User: The target is molybdenum cofactor guanylyltransferase from Histophilus somni.

Target sequence: MATTISAVILAGGQAKRMAGLDKGLQLLQGKPLYQHCLQRLTNQVSSISINANRHQAIYQQSGVEVFGDELEDFQGPLSGILTALERANTDFVLFVPCDSPFLPLNLCEKLQSAVENSKSLLAYANDGEREHPAFSLLSTQLKLPLRVYLQSGHRQMLQFFRQHKAISVDFSLQKQAFVNMNTLQDIEKYQNIYA

Starting minibinder: MSELRRRLREVAEEYGEELVREPEDLERLRRVFERLKEEAVRQGASGRQMRRLRRKERYVMEDIRENPDFIRLIRAELRAFLRSF

Modelled complex:
């Protein structure tokens, strides 16, 4: 039986707002950031959903499933990741942030190879300079350990990843793929390059 | 579908397209959230469920304040929220 993988675009959390809208809804070259992510994931996984706690009706116009965090008491990206793992019907779930419109087209392939070769439950990307844990592939077997981790008051992604012997996968030849849009200035930089 | 979720959805559907004019629509929306909270209490919602509901109210009001046109999507937004409540 082949390993099954779905993807989730992480668009949740209060810190993801710019100009009065969720970061994922900001436009890059006329298209919302999350739609750039969706487009680049389409041929990498069998299904894609969006984790969002605000503007769910707008994200639903994409036609993919949209879900909010089940646990409102926890903050940060691991809350959405836990909800995704608990909802998933696949062996692994691929996670990407909504603010990385240039994510690698071979992201899933490389992370999957890493977990299969090492018999690991968890892999994430690095760009040769920085760790990018929001670009990660997690086994759904991790849902209970993750729930316990969050309920104990912890929330740091890399701490959880290290506790579960995560594989850091080198994407240094694709470093520009990990550019994220944290501010309006970041987005503006890429609007003008091709205008 | 649980009785709590069913009842909350009925309350939310009460406020349809007629709620698109700004000042009056916001006051009606506040009343919708008050009714949602009242119904959730009556149906025995947990403290966690009440916190989810209050947090959603805060998010919706903030989102409308910053982008007033969002009120036109409020029925769809509440429907999406309550699907997993």
């Amino acid at each position: 039986m082949a390993t099954t993988i779905s993807a989730v675009i992480l668009a949740g959390g209060q810190a993801k707002r710019m100009a009065g809208l969720d970061k994922g809804l900001q436009l890059l070259q006329g298209k919302p950031l999350y739609q750039h992510c969706l487009q680049r994931l389409t041929n990498q996984v069998s299904s894609i959903s969006i984790n969002a706690n605000r503007h769910q009706a707008i994200y639903q116009q994409s036609g993919v499933e949209v879900f909010g965090d089940e646990l409102e008491d926890f903050q940060g990206p691991l809350s959405g990741i836990l909800t995704a793992l608990e909802r998933a019907n696949t062996d692994f779930v691929l996670f990407v942030p909504c603010d990385s419109p240039f994510l690698p087209l071979n992201l899933c392939e490389k992370l999957q190879s890493a977990v299969e070769n090492s018999k690991s439950l968890l892999a994430y990307a690095n760009d040769g300079e920085r760790e990018h844990p929001a670009f990660s592939l997690l086994s759904t077997q991790l849902k209970l350990p993750l729930r316990v981790y969050l309920q104990s008051g912890h929330r740091q992604m890399l701490q959880f990843f290290r506790q579960h012997k995560a594989i850091s996968v080198d994407f240094s030849l694709q470093k520009q793929a990990f550019v994220n849009m944290n501010t309006l200035q970041d987005i503006e930089k890429y609007q003008n390059i091709y205008a | 579908m649980s009785e709590l979720r069913r009842r909350l959805r009925e309350v939310a559907e009460e406020y349809g397209e007629e709620l698109v004019r700004e000042p009056e629509d916001l006051e009606r929306l506040r009343r919708v959230f008050e009714r949602l909270k009242e119904e959730a209490v009556r149906q025995g919602a947990s403290g966690r469920q009440m916190r989810r509901l209050r947090r959603k109210e805060r998010y919706v009001m903030e989102d409308i304040r910053e982008n007033p046109d969002f009120i036109r999507l409020i029925r769809a937004e509440l429907r999406a929220f309550l699907r997993s409540f």

Advisor: Every structure and change in binding described here is predicted, not measured.

User: Does Arg52Leu + Ala76Pro make this a better binder?

Advisor: No, it is predicted to be worse. In binder helix 3, Leu52 keeps arginine's contact with target Glu72 and adds Glu70. In helix 4, Pro76 rests against target Ala57, which alanine only grazes. Binder Glu62 loses its salt bridge to target Arg54. Proline lacks a backbone NH and may distort the helix.

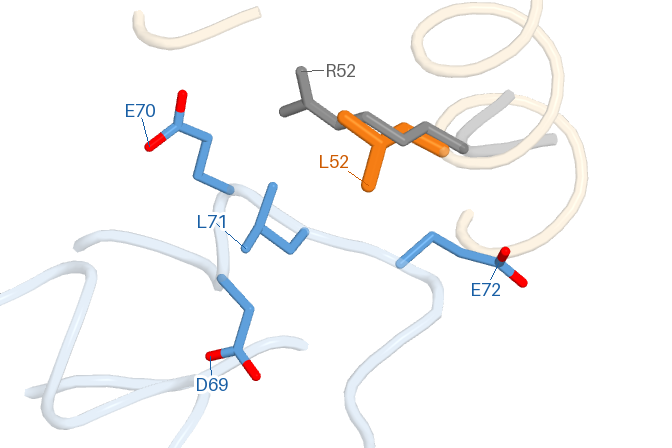
Arg52Leu is shown near target Asp69 to Glu72, with the old side chain gray, the new one orange and target residues blue. Throughout, dashed lines are the polar contacts of just the one model drawn; the text counts only contacts that most of the models share.

User: What happens to binding when the binder carries Glu24Gly + Arg52Leu?

Advisor: Predicted binding improves, making this the running best. Loop position 24 has no lasting target contact before or after, and Leu52 lies against target Glu72 as arginine does. Leucine may suit the glutamate's carbon stem, which would implicate proline in the previous variant, but neither mutation is tested alone.

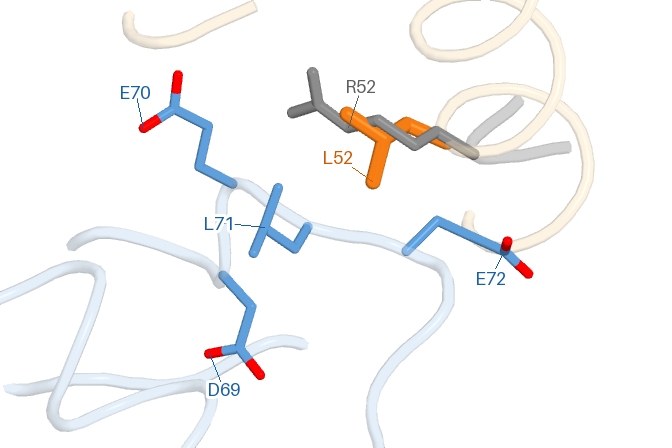
Arg52Leu is shown beside target Asp69 to Glu72.

User: What does Glu77Trp + Arg83Gln do to the strength of the complex?

Advisor: It is predicted to weaken it greatly, leaving no reliable placement. Both sit in binder helix 4. Arg83 only brushes target Gln60, but Glu77 hydrogen-bonds to the backbone of target His55, Gln56 and Ala57. A carboxylate suits the exposed NH groups at the start of a helix, and tryptophan probably cannot replace that cap.

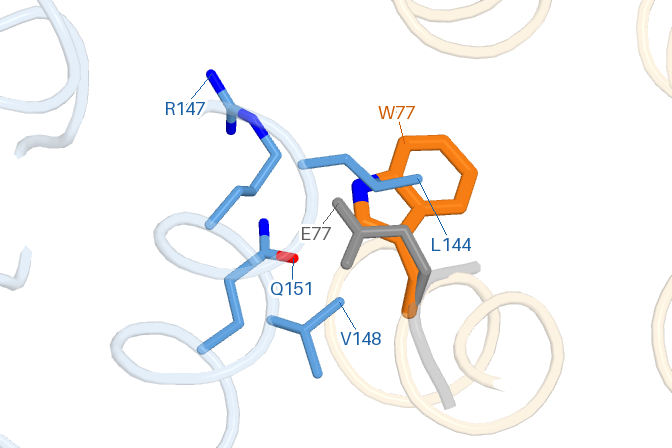
Glu77Trp is shown with target Leu144, Arg147, Val148 and Gln151, the old binder overlaid on the new pose.

User: Is the binder better with Glu77Trp + Ala80Tyr?

Advisor: No, it is predicted to be far worse, with no trustworthy pose. Binder Ala80, also in helix 4, only skims target Gln56 and Gln60. Tyrosine might crowd them, but losing Glu77 is the shared suspect.

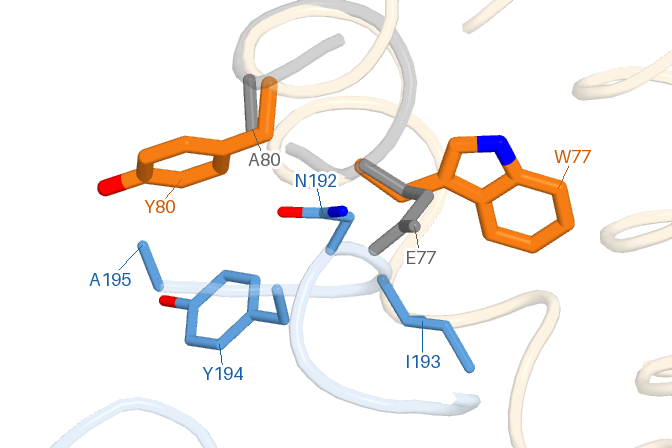
Glu77Trp + Ala80Tyr is shown with target Asn192 to Ala195, the old binder overlaid on the new pose.

User: How does binding respond to Arg9Tyr + Ile64Val?

Advisor: It is expected to improve slightly, and this becomes the running best. These positions, in binder helices 1 and 3, make no persistent target contact before or after, so contacts do not explain the gain.

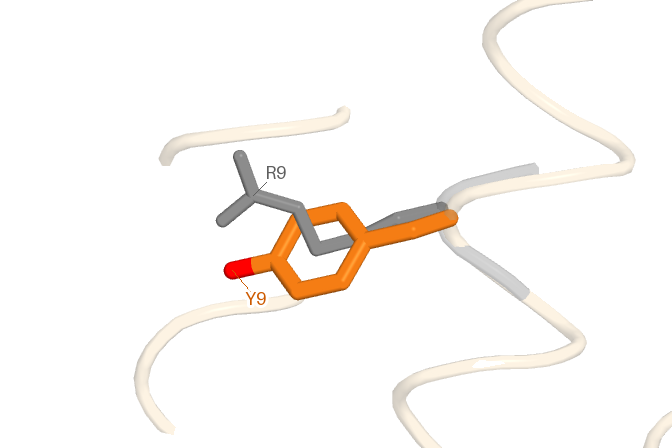
Arg9Tyr is shown with no target residue close enough to draw.

User: What does Arg51Gln + Leu52Ile + Glu66Gln do to the complex?

Advisor: It weakens the modelled complex. All lie in binder helix 3. Gln51 still touches target Glu72 but loses arginine's salt bridges to Glu72 and Asp73. Ile52 trades packing against target Glu72 for glancing contact with Glu70 and Leu71. Gln66 exchanges a salt bridge to target Arg17 for a hydrogen bond to Ala19's backbone and contact with Gly20. The lost charge pairs may outweigh these replacements.

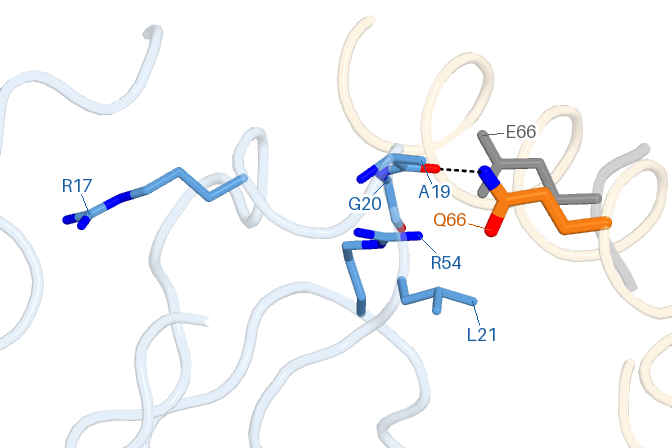
Glu66Gln is shown near target Arg17, Ala19, Gly20, Leu21 and Arg54.

User: Does Arg28Lys + Lys37Arg make a better binder?

Advisor: No, predicted binding is about the same, so the running best stands. Both mutations preserve positive charge in binder helix 2, and neither the old nor the new residues steadily touch the target.

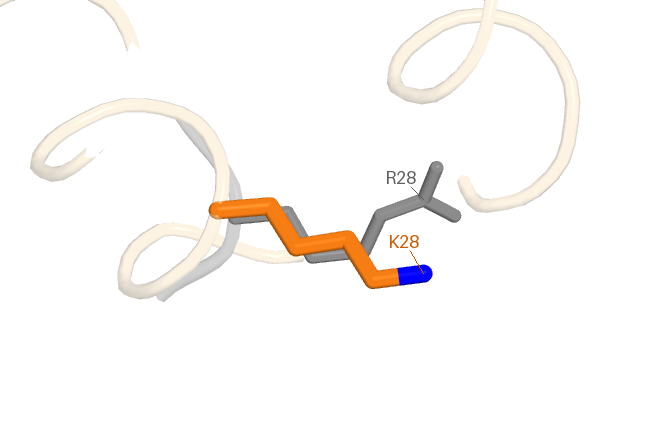
Arg28Lys is shown with no target residue within drawing range.

User: What happens to binding with Arg48Glu + Tyr59Trp + Glu77Leu?

Advisor: It is predicted to deteriorate sharply, and the pose becomes uncertain. In the running best's helix 3, Arg48 grazes target Glu70 and Tyr59 lies against target Asn53 and Arg54. Leucine cannot reproduce Glu77's hydrogen bonds, though repulsion at Glu48 or bulk at Trp59 could also contribute.

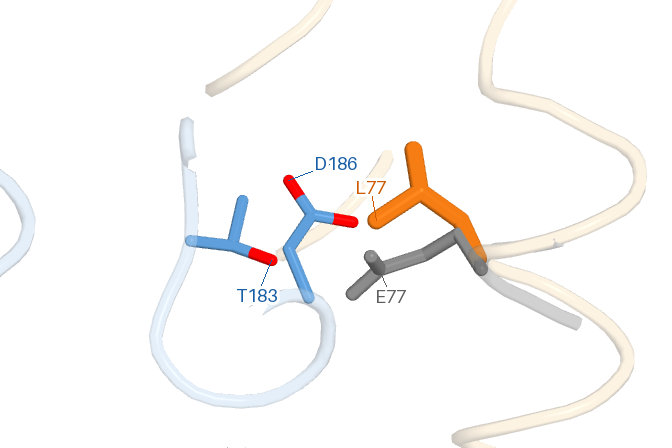
Glu77Leu is shown with target Thr183 and Asp186, the old binder overlaid on the new pose.

User: How does Arg55Thr + Asp63His + Arg83Asn affect the complex's strength?

Advisor: The computed complex is much weaker, without a dependable pose. Beforehand, Arg55 in binder helix 3 leans on target Glu72, while Asp63 forms salt bridges with target Arg17 and Arg54 and touches His55. Binder Arg83 is peripheral. Losing Asp63's charge is a plausible cause, and keeping Glu77 is evidently not enough.

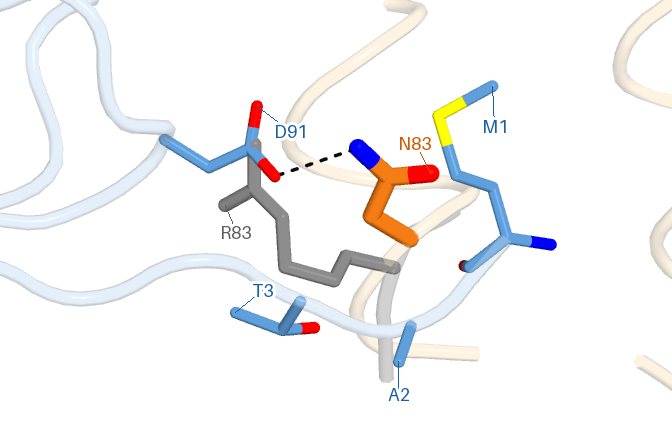
Arg83Asn is shown with target Met1, Ala2, Thr3 and Asp91, the old binder overlaid on the new pose.

User: Does Gly16Ser + Leu52Arg improve the binder?

Advisor: No, the prediction is worse. Binder Arg52 keeps the contact with target Glu72 and adds a salt bridge to Glu70, while position 16 in helix 1 stays off the interface. The contacts do not account for the decline.

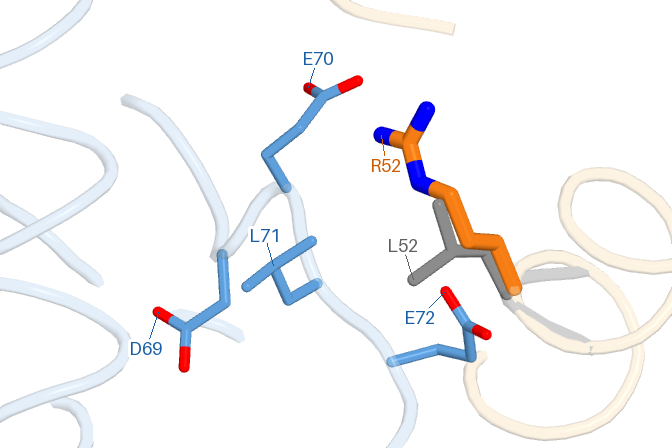
Leu52Arg is shown beside target Asp69 to Glu72.

User: What becomes of binding with Tyr15His + Leu52Arg + Phe70Tyr?

Advisor: It is expected to deteriorate greatly. Position 15 in binder helix 1 has no stable target contact either way. Arg52 pairs with target Glu70 but leaves Glu72, which also loses its salt bridge to binder Arg51. In helix 4, Tyr70 keeps phenylalanine's contact with target His55 but loses Ile58. The added hydroxyl may suit that partly nonpolar patch poorly.

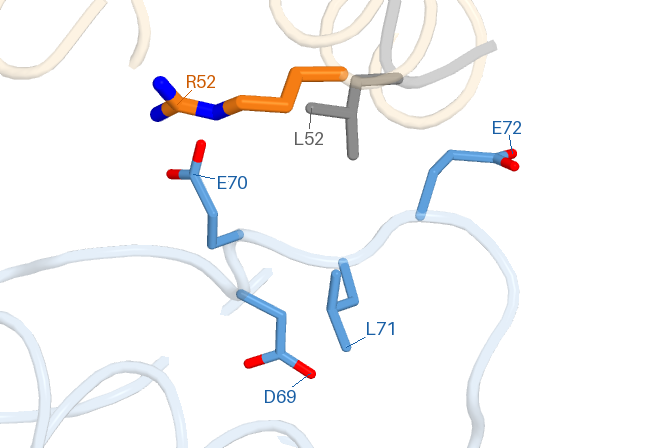
Leu52Arg is shown with target Asp69, Glu70, Leu71 and Glu72.

User: What does Phe70Tyr + Leu73Phe do to the strength of the complex?

Advisor: It is predicted to weaken it. Here binder Tyr70 retains both target His55 and Ile58. One turn along helix 4, Leu73 nestles against target Ala57 and Ile58, whereas Phe73 merely brushes Ala57 and Gln61. The rigid ring probably fits less well, though tyrosine may share the blame.

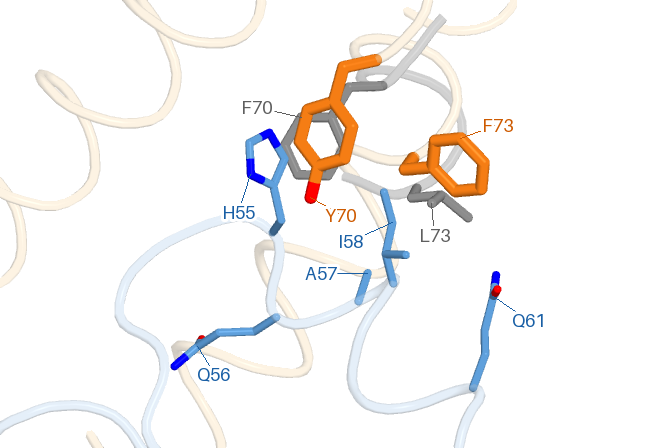
Phe70Tyr + Leu73Phe is shown near target His55 to Ile58 and Gln61.

User: Is Glu62Arg + Glu77Asp a better binder?

Advisor: No, it is predicted to be far worse, with no convincing placement. Glu62 in binder helix 3 pairs with target Arg54, which arginine would likely repel. Asp77 keeps the charge but may be too short to reach the backbone of target His55 to Ala57. Either could be responsible.

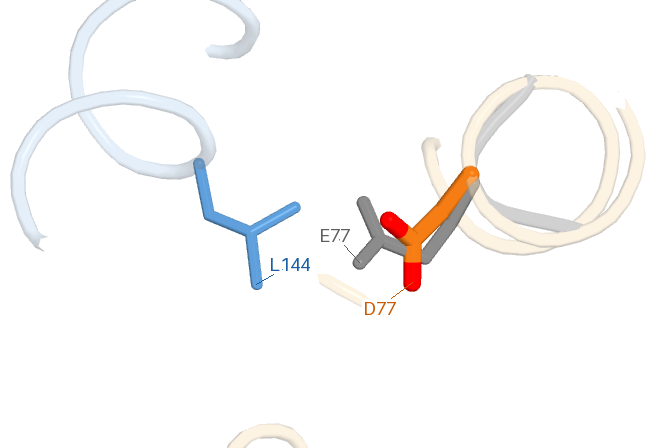
Glu77Asp is shown with target Leu144, the old binder overlaid on the new pose.

User: What happens to binding with Tyr15Arg + Arg28Lys + Val41Ala?

Advisor: Modelled binding improves slightly, making this the running best. These positions in binder helices 1 and 2 lack lasting target contacts before and after, leaving the gain unexplained.

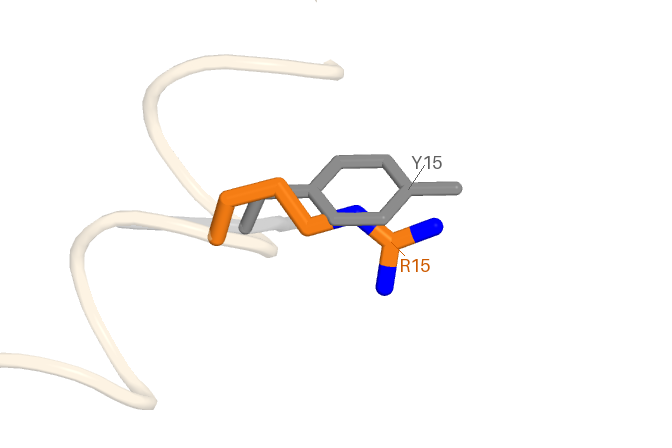
Tyr15Arg is shown with no target residue near enough to draw.

User: Which design is best overall, and what does this target want?

Advisor: The best carries Arg9Tyr + Tyr15Arg + Glu24Gly + Arg28Lys + Val41Ala + Arg52Leu + Ile64Val. It is predicted to be far better than the start, with moderate confidence in its interface.

Its sequence is: MSELRRRLYEVAEERGEELVREPGDLEKLRRVFERLKEEAARQGASGRQMRLLRRKERYVMEDVRENPDFIRLIRAELRAFLRSF

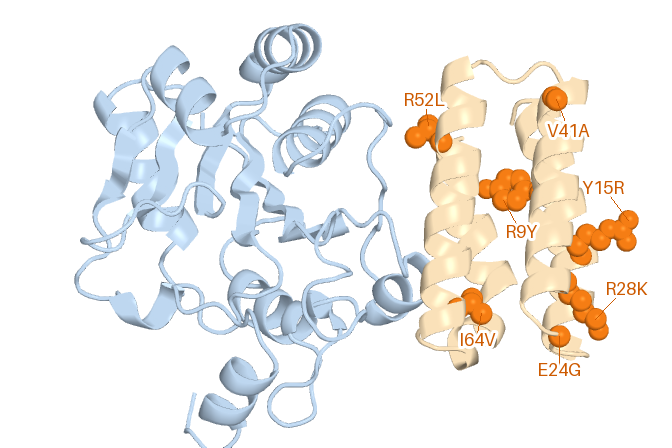
The whole final complex is shown with the target pale blue, the binder pale orange and side chains that differ from the start as orange spheres.

The predictions favor an interface carried by binder helices 3 and 4. In helix 4, they favor glutamate at 77 to cap the backbone of target His55 to Ala57, with nonpolar Phe70 and Leu73 against target Ile58. In helix 3, they favor acidic Glu62 and Asp63 and aromatic Tyr59 around target Arg54, plus basic Arg51 and nonpolar Leu52 at target Glu72. Binder Lys56 adds hydrogen bonds to target Asn53 and Gln56.

They disfavor replacing binder Glu77, removing the charges at 51, 62 or 63, enlarging 70 or 73, and placing proline in helix 4. Each of these lessons is an inference, because every variant combines mutations.